# A nanobody against an ArsR/SmtB family transcription factor

A helical leucine stands out in this site on an ArsR/SmtB family transcription factor from Actinomycetes, because all three binding loops of the starting nanobody meet it. The structures and outcomes described here are plausible predictions from a structural model, and none has been checked by experiment.

Target: MSDSNRLHLLLLLAEGSRSVRELTELSGMSQTLVSHHLTPLREQGLVTVTPRGRSNVYALCCEALAGPVRLLATLAALTPEGADACCADRSA

Starting nanobody: EVQLVESGGGLVQPGGSLRLSCTASGMSGSASIMGWYRQAPGNQRELAATITPFGAPKYADSVKGRFTISRDKNTVYLQMNSLKPEDTAVYYCHLRLFLRADYTEDYWGQGTQVTVSS

Folding the sequences together gives this model.
């Protein structure tokens, strides 16, 4: 369950930078749950955060990750067993 | 250009069911939230249901448990069960495109009439 949520956030960021409000709206998760999943992504260096007024804007750490993120999401859908903990850990 | 094509409205008796559909085109792959709003005569347009790109739904309290929203890519469906006279309204397909950080555009269908009457 949490693996798909985290992957959904990465997929949204593969389309472009998003504020936390937009990620909350587009994902359907609570803001607390979105922040919970963004924290390890930021700590692992997969996303960056930039303050912008009263909101934080998140982006993939580099544009080159957008393609691999989409590919991993596709492969994850083809292997529905269990929760993948983190796609980035598998590629390290 | 973005276009929304709606279908599925009509006349039904109380307790009956209808299914609405709406297909969006021209979206260029941008993330979007799709949904249905409704407007009864003399009232403001109000939310009935929305659905995220990954299938997470939200419902107005007045329709929870009776309406089910679902989505297949750019087509959104609203299954309306246990219909009541108070559900009588024009139902509008709604699309909110998230084009870039803090920039969205909203698009509306032409509306489809749903009438629940004995």
């Amino acid at each position: 369950m949490s693996d798909s949520n985290r992957l959904h956030l990465l997929l949204l960021l593969a389309e472009g930078s998003r504020s936390v409000r937009e990620l909350t709206e587009l994902s359907g998760m609570s803001q607390t749950l979105v922040s919970h999943h963004l924290t390890p992504l930021r700590e692992q260096g997969l996303v960056t955060v930039t303050p912008r007024g009263r909101s934080n804007v998140y982006a993939l750490c580099c544009e080159a990750l957008a393609g691999p993120v989409r590919l991993l999401a596709t492969l994850a859908a083809l292997t529905p067993e269990g929760a993948d903990a983190c796609c980035a850990d598998r590629s390290a | 250009e973005v276009q929304l094509v709606e279908s599925g409205g009509g006349l039904v008796q109380p307790g009956g069911s209808l299914r609405l559909s709406c297909t969006a085109s021209g979206m260029s792959g941008s993330a979007s939230i799709m949904g249905w709003y409704r407007q009864a005569p003399g009232n403001q347009r109000e939310l009935a249901a929305t659905i995220t790109p990954f299938g997470a739904p939200k419902y107005a309290d007045s329709v929870k448990g009776r309406f089910t929203i679902s989505r297949d890519k750019n087509t959104v469906y609203l299954q309306m069960n246990s219909l009541k006279p108070e559900d009588t309204a024009v139902y509008y397909c709604h699309l909110r495109l998230f084009l870039r950080a803090d920039y969205t555009e909203d698009y509306w269908g032409q509306g489809t009439q749903v009438t629940v009457s004995s």

Numbering runs sequentially along each chain, without an antibody scheme. That leucine, target Leu26, lies against binder Ala31 and Ile33 (CDR1), Thr52 and Pro53 (CDR2), and Phe98 (CDR3). All swaps are in the binder, and each trial is built on and compared with the current lead, initially the starting nanobody.

## The three loops around Leu26

Trial 1 combines G29H, T52S and D102A, and the variant is expected to be a much weaker binder. Thr52 loses a methyl group beside target Leu26, and Asp102 loses its charge near target Glu22. The model cannot place the variant reliably, so the cause is unresolved.

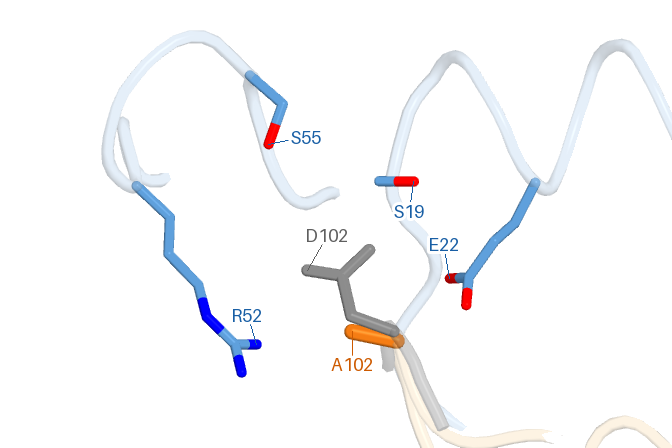
D102A overlaid on the earlier pose near target Ser19, Glu22, Arg52 and Ser55, with the old side chain gray, the new one orange and target residues blue. Throughout, dashed lines are the polar contacts of just the one model drawn; the text goes by what most predictions agree on, which may be fewer bonds.

In trial 2, G29R and T104D leave predicted binding about the same, and the lead stands. Arg29, like the glycine, only grazes target Glu15, and position 104 in CDR3 stays out of steady contact. A new hydrogen bond from the Ala31 backbone to Glu15 brings no evident benefit.

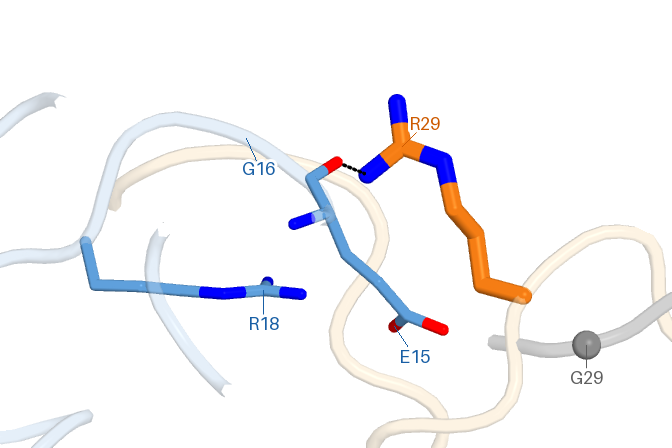
G29R near target Glu15, Gly16 and Arg18.

Trial 3, R96H with A101E in CDR3, is expected to bind about as well as the current lead and is not kept. His96 gives up the salt bridge to target Glu25. Where Ala101 rested against target Ser17 and Val57, Glu101 hydrogen-bonds to Ser17 and forms a salt bridge with target Arg52. The loss and gain may cancel.

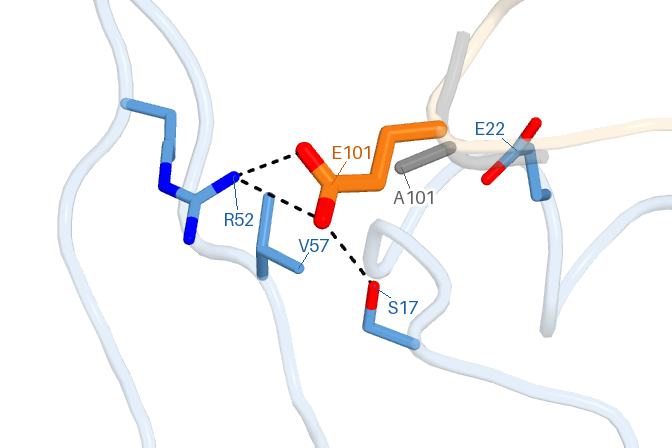
A101E near target Ser17, Glu22, Arg52 and Val57.

With A31Y, F98E and A101Y, trial 4 is expected to be a far weaker binder. No dependable pose emerges. Replacing Phe98 with an acid beside target Glu22 and Glu25 could cause repulsion, and either tyrosine could crowd the space an alanine occupied.

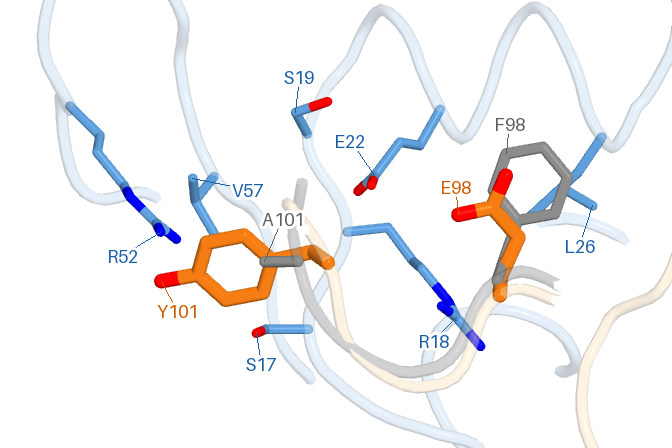
A101Y and F98E overlaid on the earlier pose near target Ser17, Glu22, Leu26 and Val57.

Trial 5 makes S32D and F98H, with no appreciable change in predicted affinity or change of lead. Position 32 still only brushes target Leu26. His98 loses contact with target Glu25 but keeps Glu22, Leu26 and the backbone hydrogen bond to target Arg18, suggesting that a smaller ring suffices.

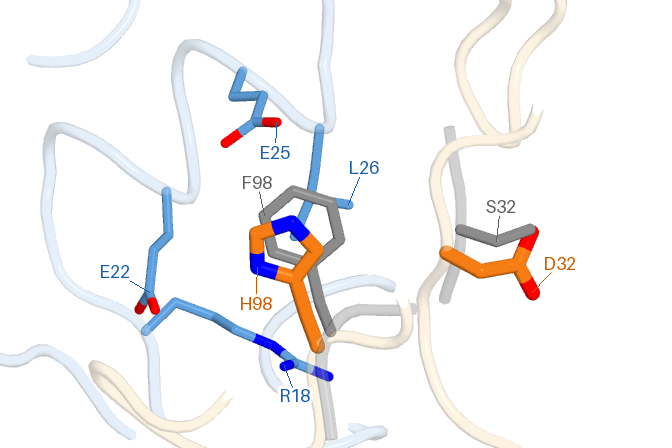
F98H and S32D near target Arg18, Glu22, Glu25 and Leu26.

S32A, F54L and T104S make trial 6 a much weaker binder in the prediction. Its pose is uncertain. Ser32 and Thr104 had little or no contact, so suspicion falls on the loss of the CDR2 Phe54 ring, which covered target His8, Leu11 and Leu12.

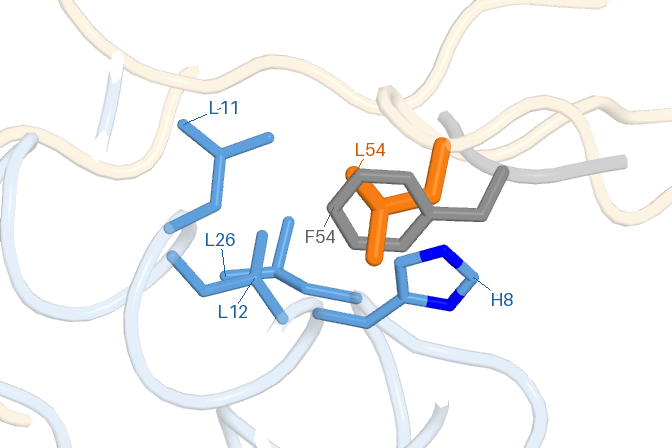
F54L near target His8, Leu11, Leu12 and Leu26.

## CDR1 and Glu15

Trial 7 is G29K alone, which is expected to give a stronger binder and becomes the current lead. Glycine hardly reached target Glu15, whereas lysine lies along it and hydrogen-bonds to its backbone. Binder Ser30 and the Ala31 backbone also gain hydrogen bonds to Glu15, so the swap appears to settle the whole loop against this acid.

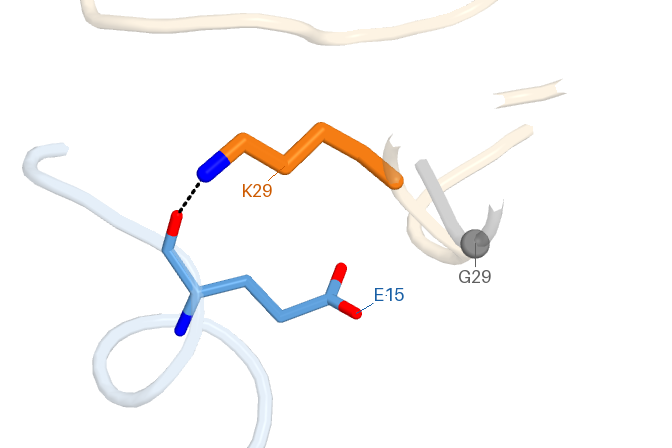
G29K beside target Glu15.

In trial 8, K29G and S30R are expected to weaken binding. Both positions lose their hydrogen bonds to target Glu15, and binder Ala101 slips off target Ser17. Moving the positive charge one position along evidently does not reproduce the lysine's arrangement.

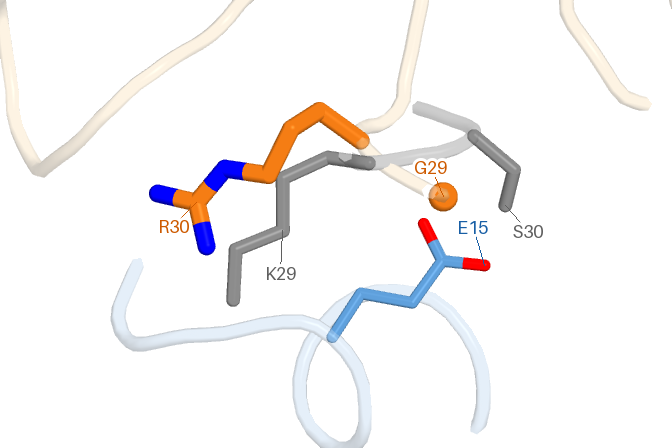
S30R and K29G beside target Glu15.

Trial 9 pairs A31P with D102G and is expected to be a stronger binder, so both swaps are carried forward. Pro31 keeps target Leu26 and adds close contact with target Leu12, Glu15 and Arg18, although the hydrogen bonds to Glu15 from Lys29 and the backbones of residues 30 and 31 are lost. Gly102 retains the backbone hydrogen bond to target Glu22 without placing a negative charge beside it. Broader packing, relieved repulsion or both may explain the gain.

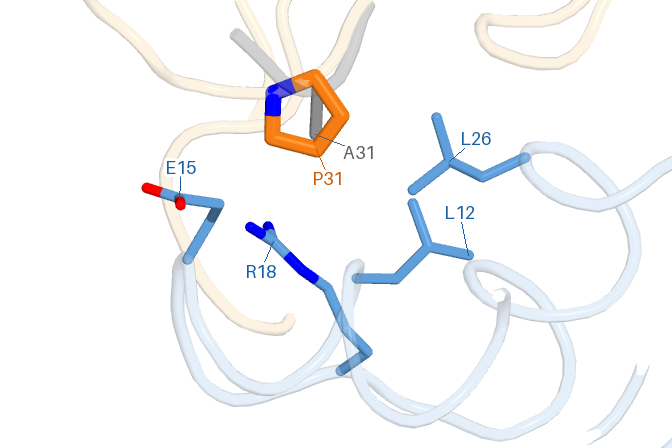
A31P among target Leu12, Glu15, Arg18 and Leu26.

## CDR2, CDR3 and the surface they cover

For trial 10, T52L with R96Y, the prediction is a far weaker binder. The model finds no settled pose. Arg96 has no steady contact in the current lead, which points tentatively to leucine fitting poorly where Thr52 met target Leu26.

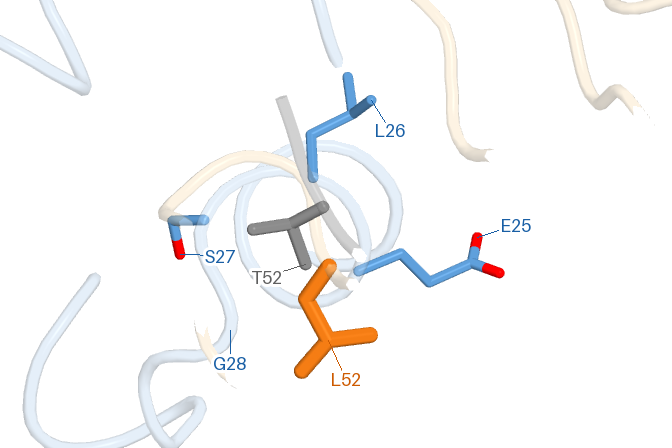
T52L overlaid on the earlier pose near target Glu25, Leu26, Ser27 and Gly28.

Trial 11 introduces I33N, T52Y and L99Y, and expected affinity falls sharply. The new contacts cannot be determined. Asparagine removes a hydrophobic partner of target Glu25 and Leu26, and tyrosine adds bulk at position 52, while the replaced Leu99 was only marginally involved.

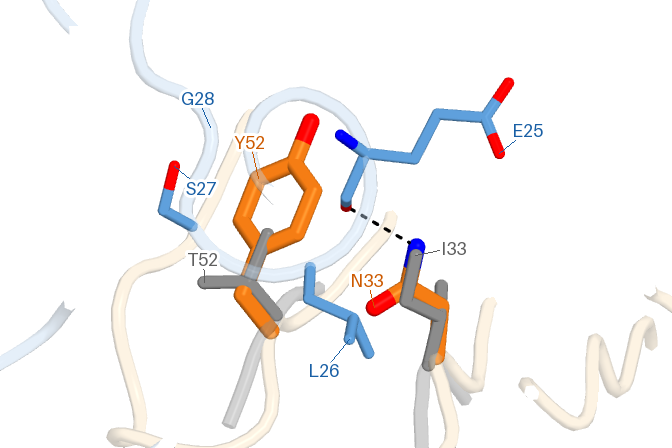
T52Y and I33N near target Glu25, Leu26, Ser27 and Gly28.

F54L and L99E in trial 12 are expected to yield a much weaker binder. Leu54 keeps target His8 but loses Leu11 and Leu12, and binder Pro31 also loses Leu12. Glu99 only skims target Arg18. Thinner coverage of the hydrophobic patch probably outweighs a new hydrogen bond from the Ala101 backbone to target Arg52.

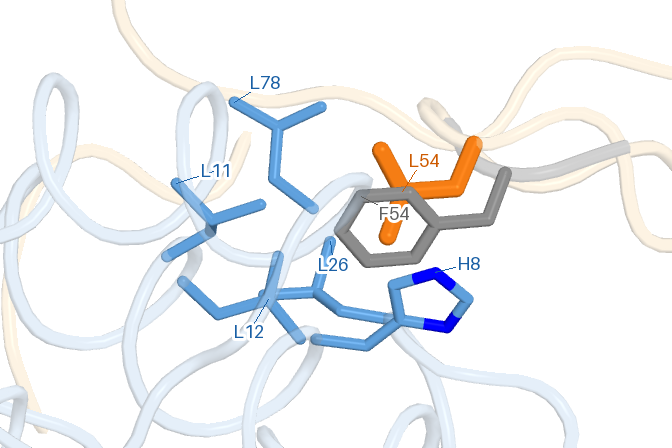
F54L near target His8, Leu11, Leu12, Leu26 and Leu78.

Trial 13, with T52V, F54Y and G102M, is expected to be a weaker binder. Val52 and Tyr54 preserve their predecessors' contacts, and Met102 reaches target Arg52 and Ser55. However, Ala101 loses its packing and backbone pairing with target Ser17, and target Leu12 trades binder Pro31 for Pro53. These shifts may account for the decline.

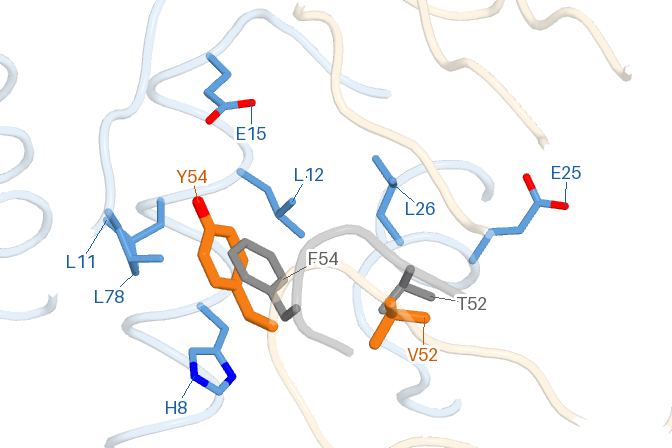
F54Y and T52V near target His8, Leu11, Leu12 and Leu26.

K29G, A101P and G102D also lower expected affinity in trial 14. Position 29 remains marginal, and Pro31 loses target Glu15. Pro101, which has no backbone NH, drops the hydrogen bond to target Ser17 and the contact with Arg18. Asp102 gains a salt bridge to target Arg21 and hydrogen bonds to Ser19 and Ser55, but again puts an acid beside Glu22.

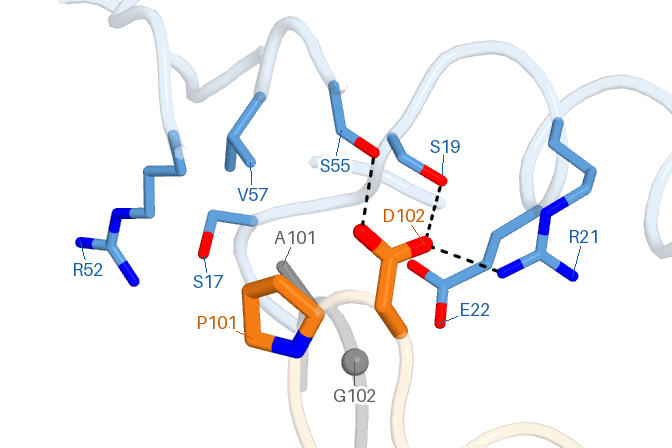
A101P and G102D near target Ser17, Ser19, Arg21, Glu22 and Ser55.

Trial 15 combines S32L, T52W and F54V and is expected to bind far more weakly. Its placement is unreliable. Tryptophan may be too large beside target Leu26, and valine too short to span the patch that Phe54 covered.

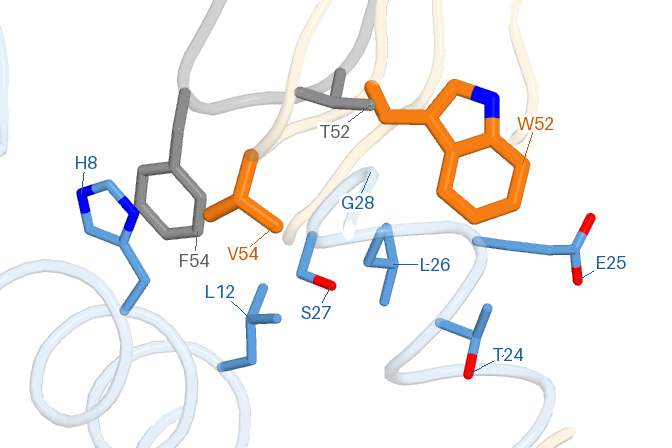
F54V and T52W overlaid on the earlier pose near target His8, Leu12, Glu25 and Leu26.

In trial 16, F54Q with A101E gives what is expected to be a much weaker binder. No pose can be trusted. Because A101E was tolerated in trial 3, albeit in another background, the polar glutamine facing target Leu11 and Leu12 is the likelier cause.

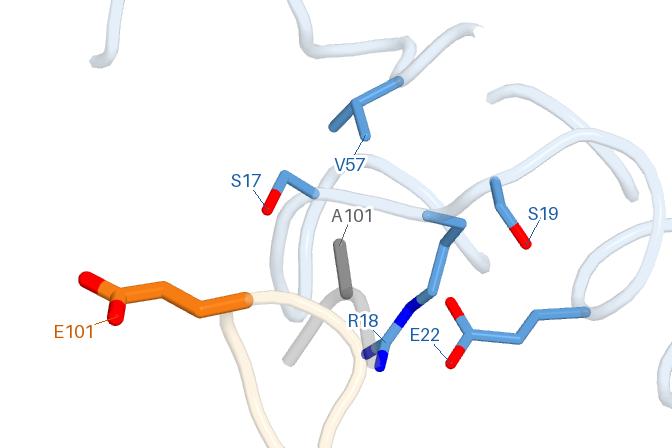
A101E overlaid on the earlier pose near target Ser17, Arg18, Glu22 and Val57.

Trial 17 makes only T52E, and predicted binding is far weaker. The model again fails to seat the nanobody, and here position 52 alone is responsible. A longer, charged side chain presumably suits neither hydrophobic target Leu26 nor acidic Glu25.

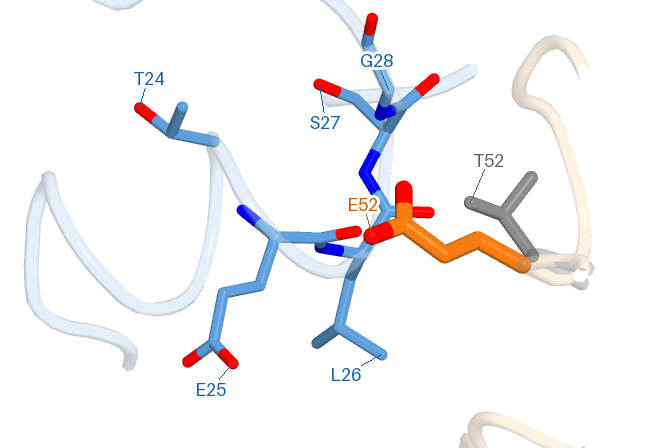
T52E overlaid on the earlier pose near target Thr24, Glu25, Leu26 and Ser27.

With I33V and T52K, trial 18 is likewise expected to be a much weaker binder. Both replaced residues touched target Leu26, and the new pose is undefined. Though I33V may contribute, the result suggests that a long side chain of either charge fits poorly at position 52.

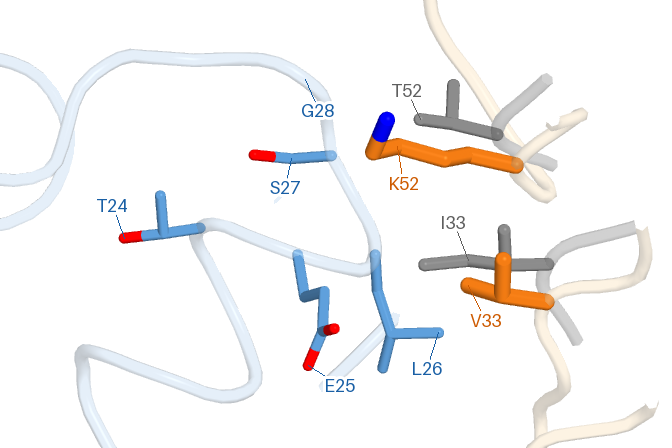
T52K and I33V near target Thr24, Glu25, Leu26 and Ser27.

## The rim at Glu15

Trial 19 brings S28G, K29R and T104D, is expected to be a stronger binder, and takes the lead. Lys29 had only slight contact with target Glu15, whereas Arg29 lies against both Glu15 and target Arg70, despite sharing the latter's charge. The Ala101 backbone gains a hydrogen bond to target Arg52, Phe98 loses target Glu25, and positions 28 and 104 have no steady contact. Arg29 and Asp104 made no difference in trial 2, so their value may depend on Gly28 or the swaps from trial 9.

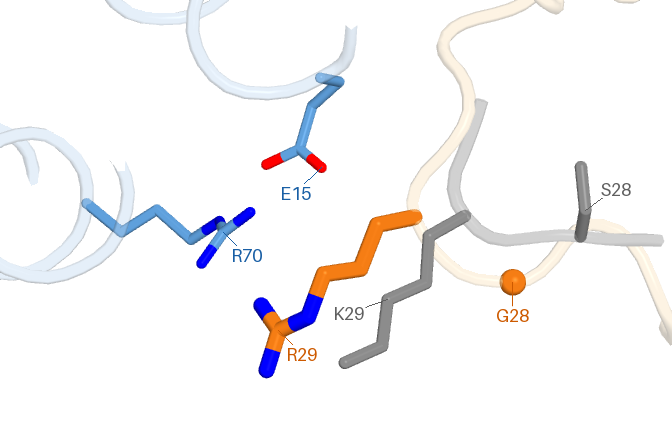
K29R and S28G near target Glu15 and Arg70.

## What this target wants

The trial 19 design is the best overall, carrying S28G, G29R, A31P, D102G and T104D relative to the start. Its interface is modelled with confidence, and it is expected to be a much stronger binder than the starting nanobody.

Final nanobody: EVQLVESGGGLVQPGGSLRLSCTASGMGRSPSIMGWYRQAPGNQRELAATITPFGAPKYADSVKGRFTISRDKNTVYLQMNSLKPEDTAVYYCHLRLFLRAGYDEDYWGQGTQVTVSS

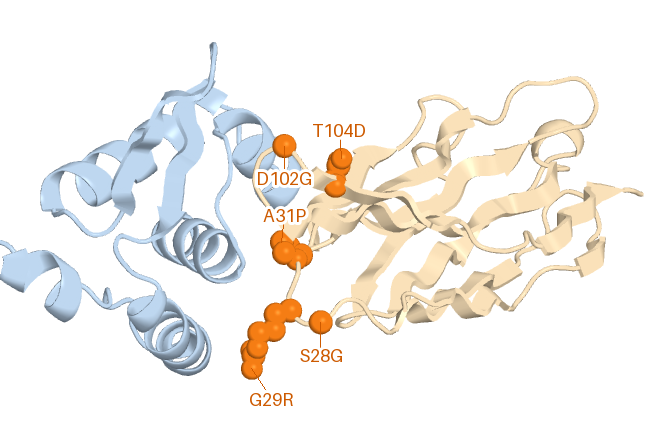
The final complex, with the target pale blue, the binder pale orange and side chains that differ from the start as orange spheres.

The predictions favor enclosing target Leu26 with binder Pro31, Ile33, Thr52, Pro53 and a ring at position 98, while Phe54 covers target His8, Leu11 and Leu12. At the rim, they favor a long basic side chain at position 29 beside target Glu15. In CDR3, they favor Ala101 and Gly102, whose backbones hydrogen-bond to target Ser17, Arg52 and Glu22. The salt bridge from binder Arg96 to target Glu25 appears less essential.

The predictions disfavor bulk or charge at position 52 and a non-aromatic residue at position 54. More tentatively, since these swaps never come alone, they disfavor proline at position 101 and acids at positions 98 and 102 near target Glu22.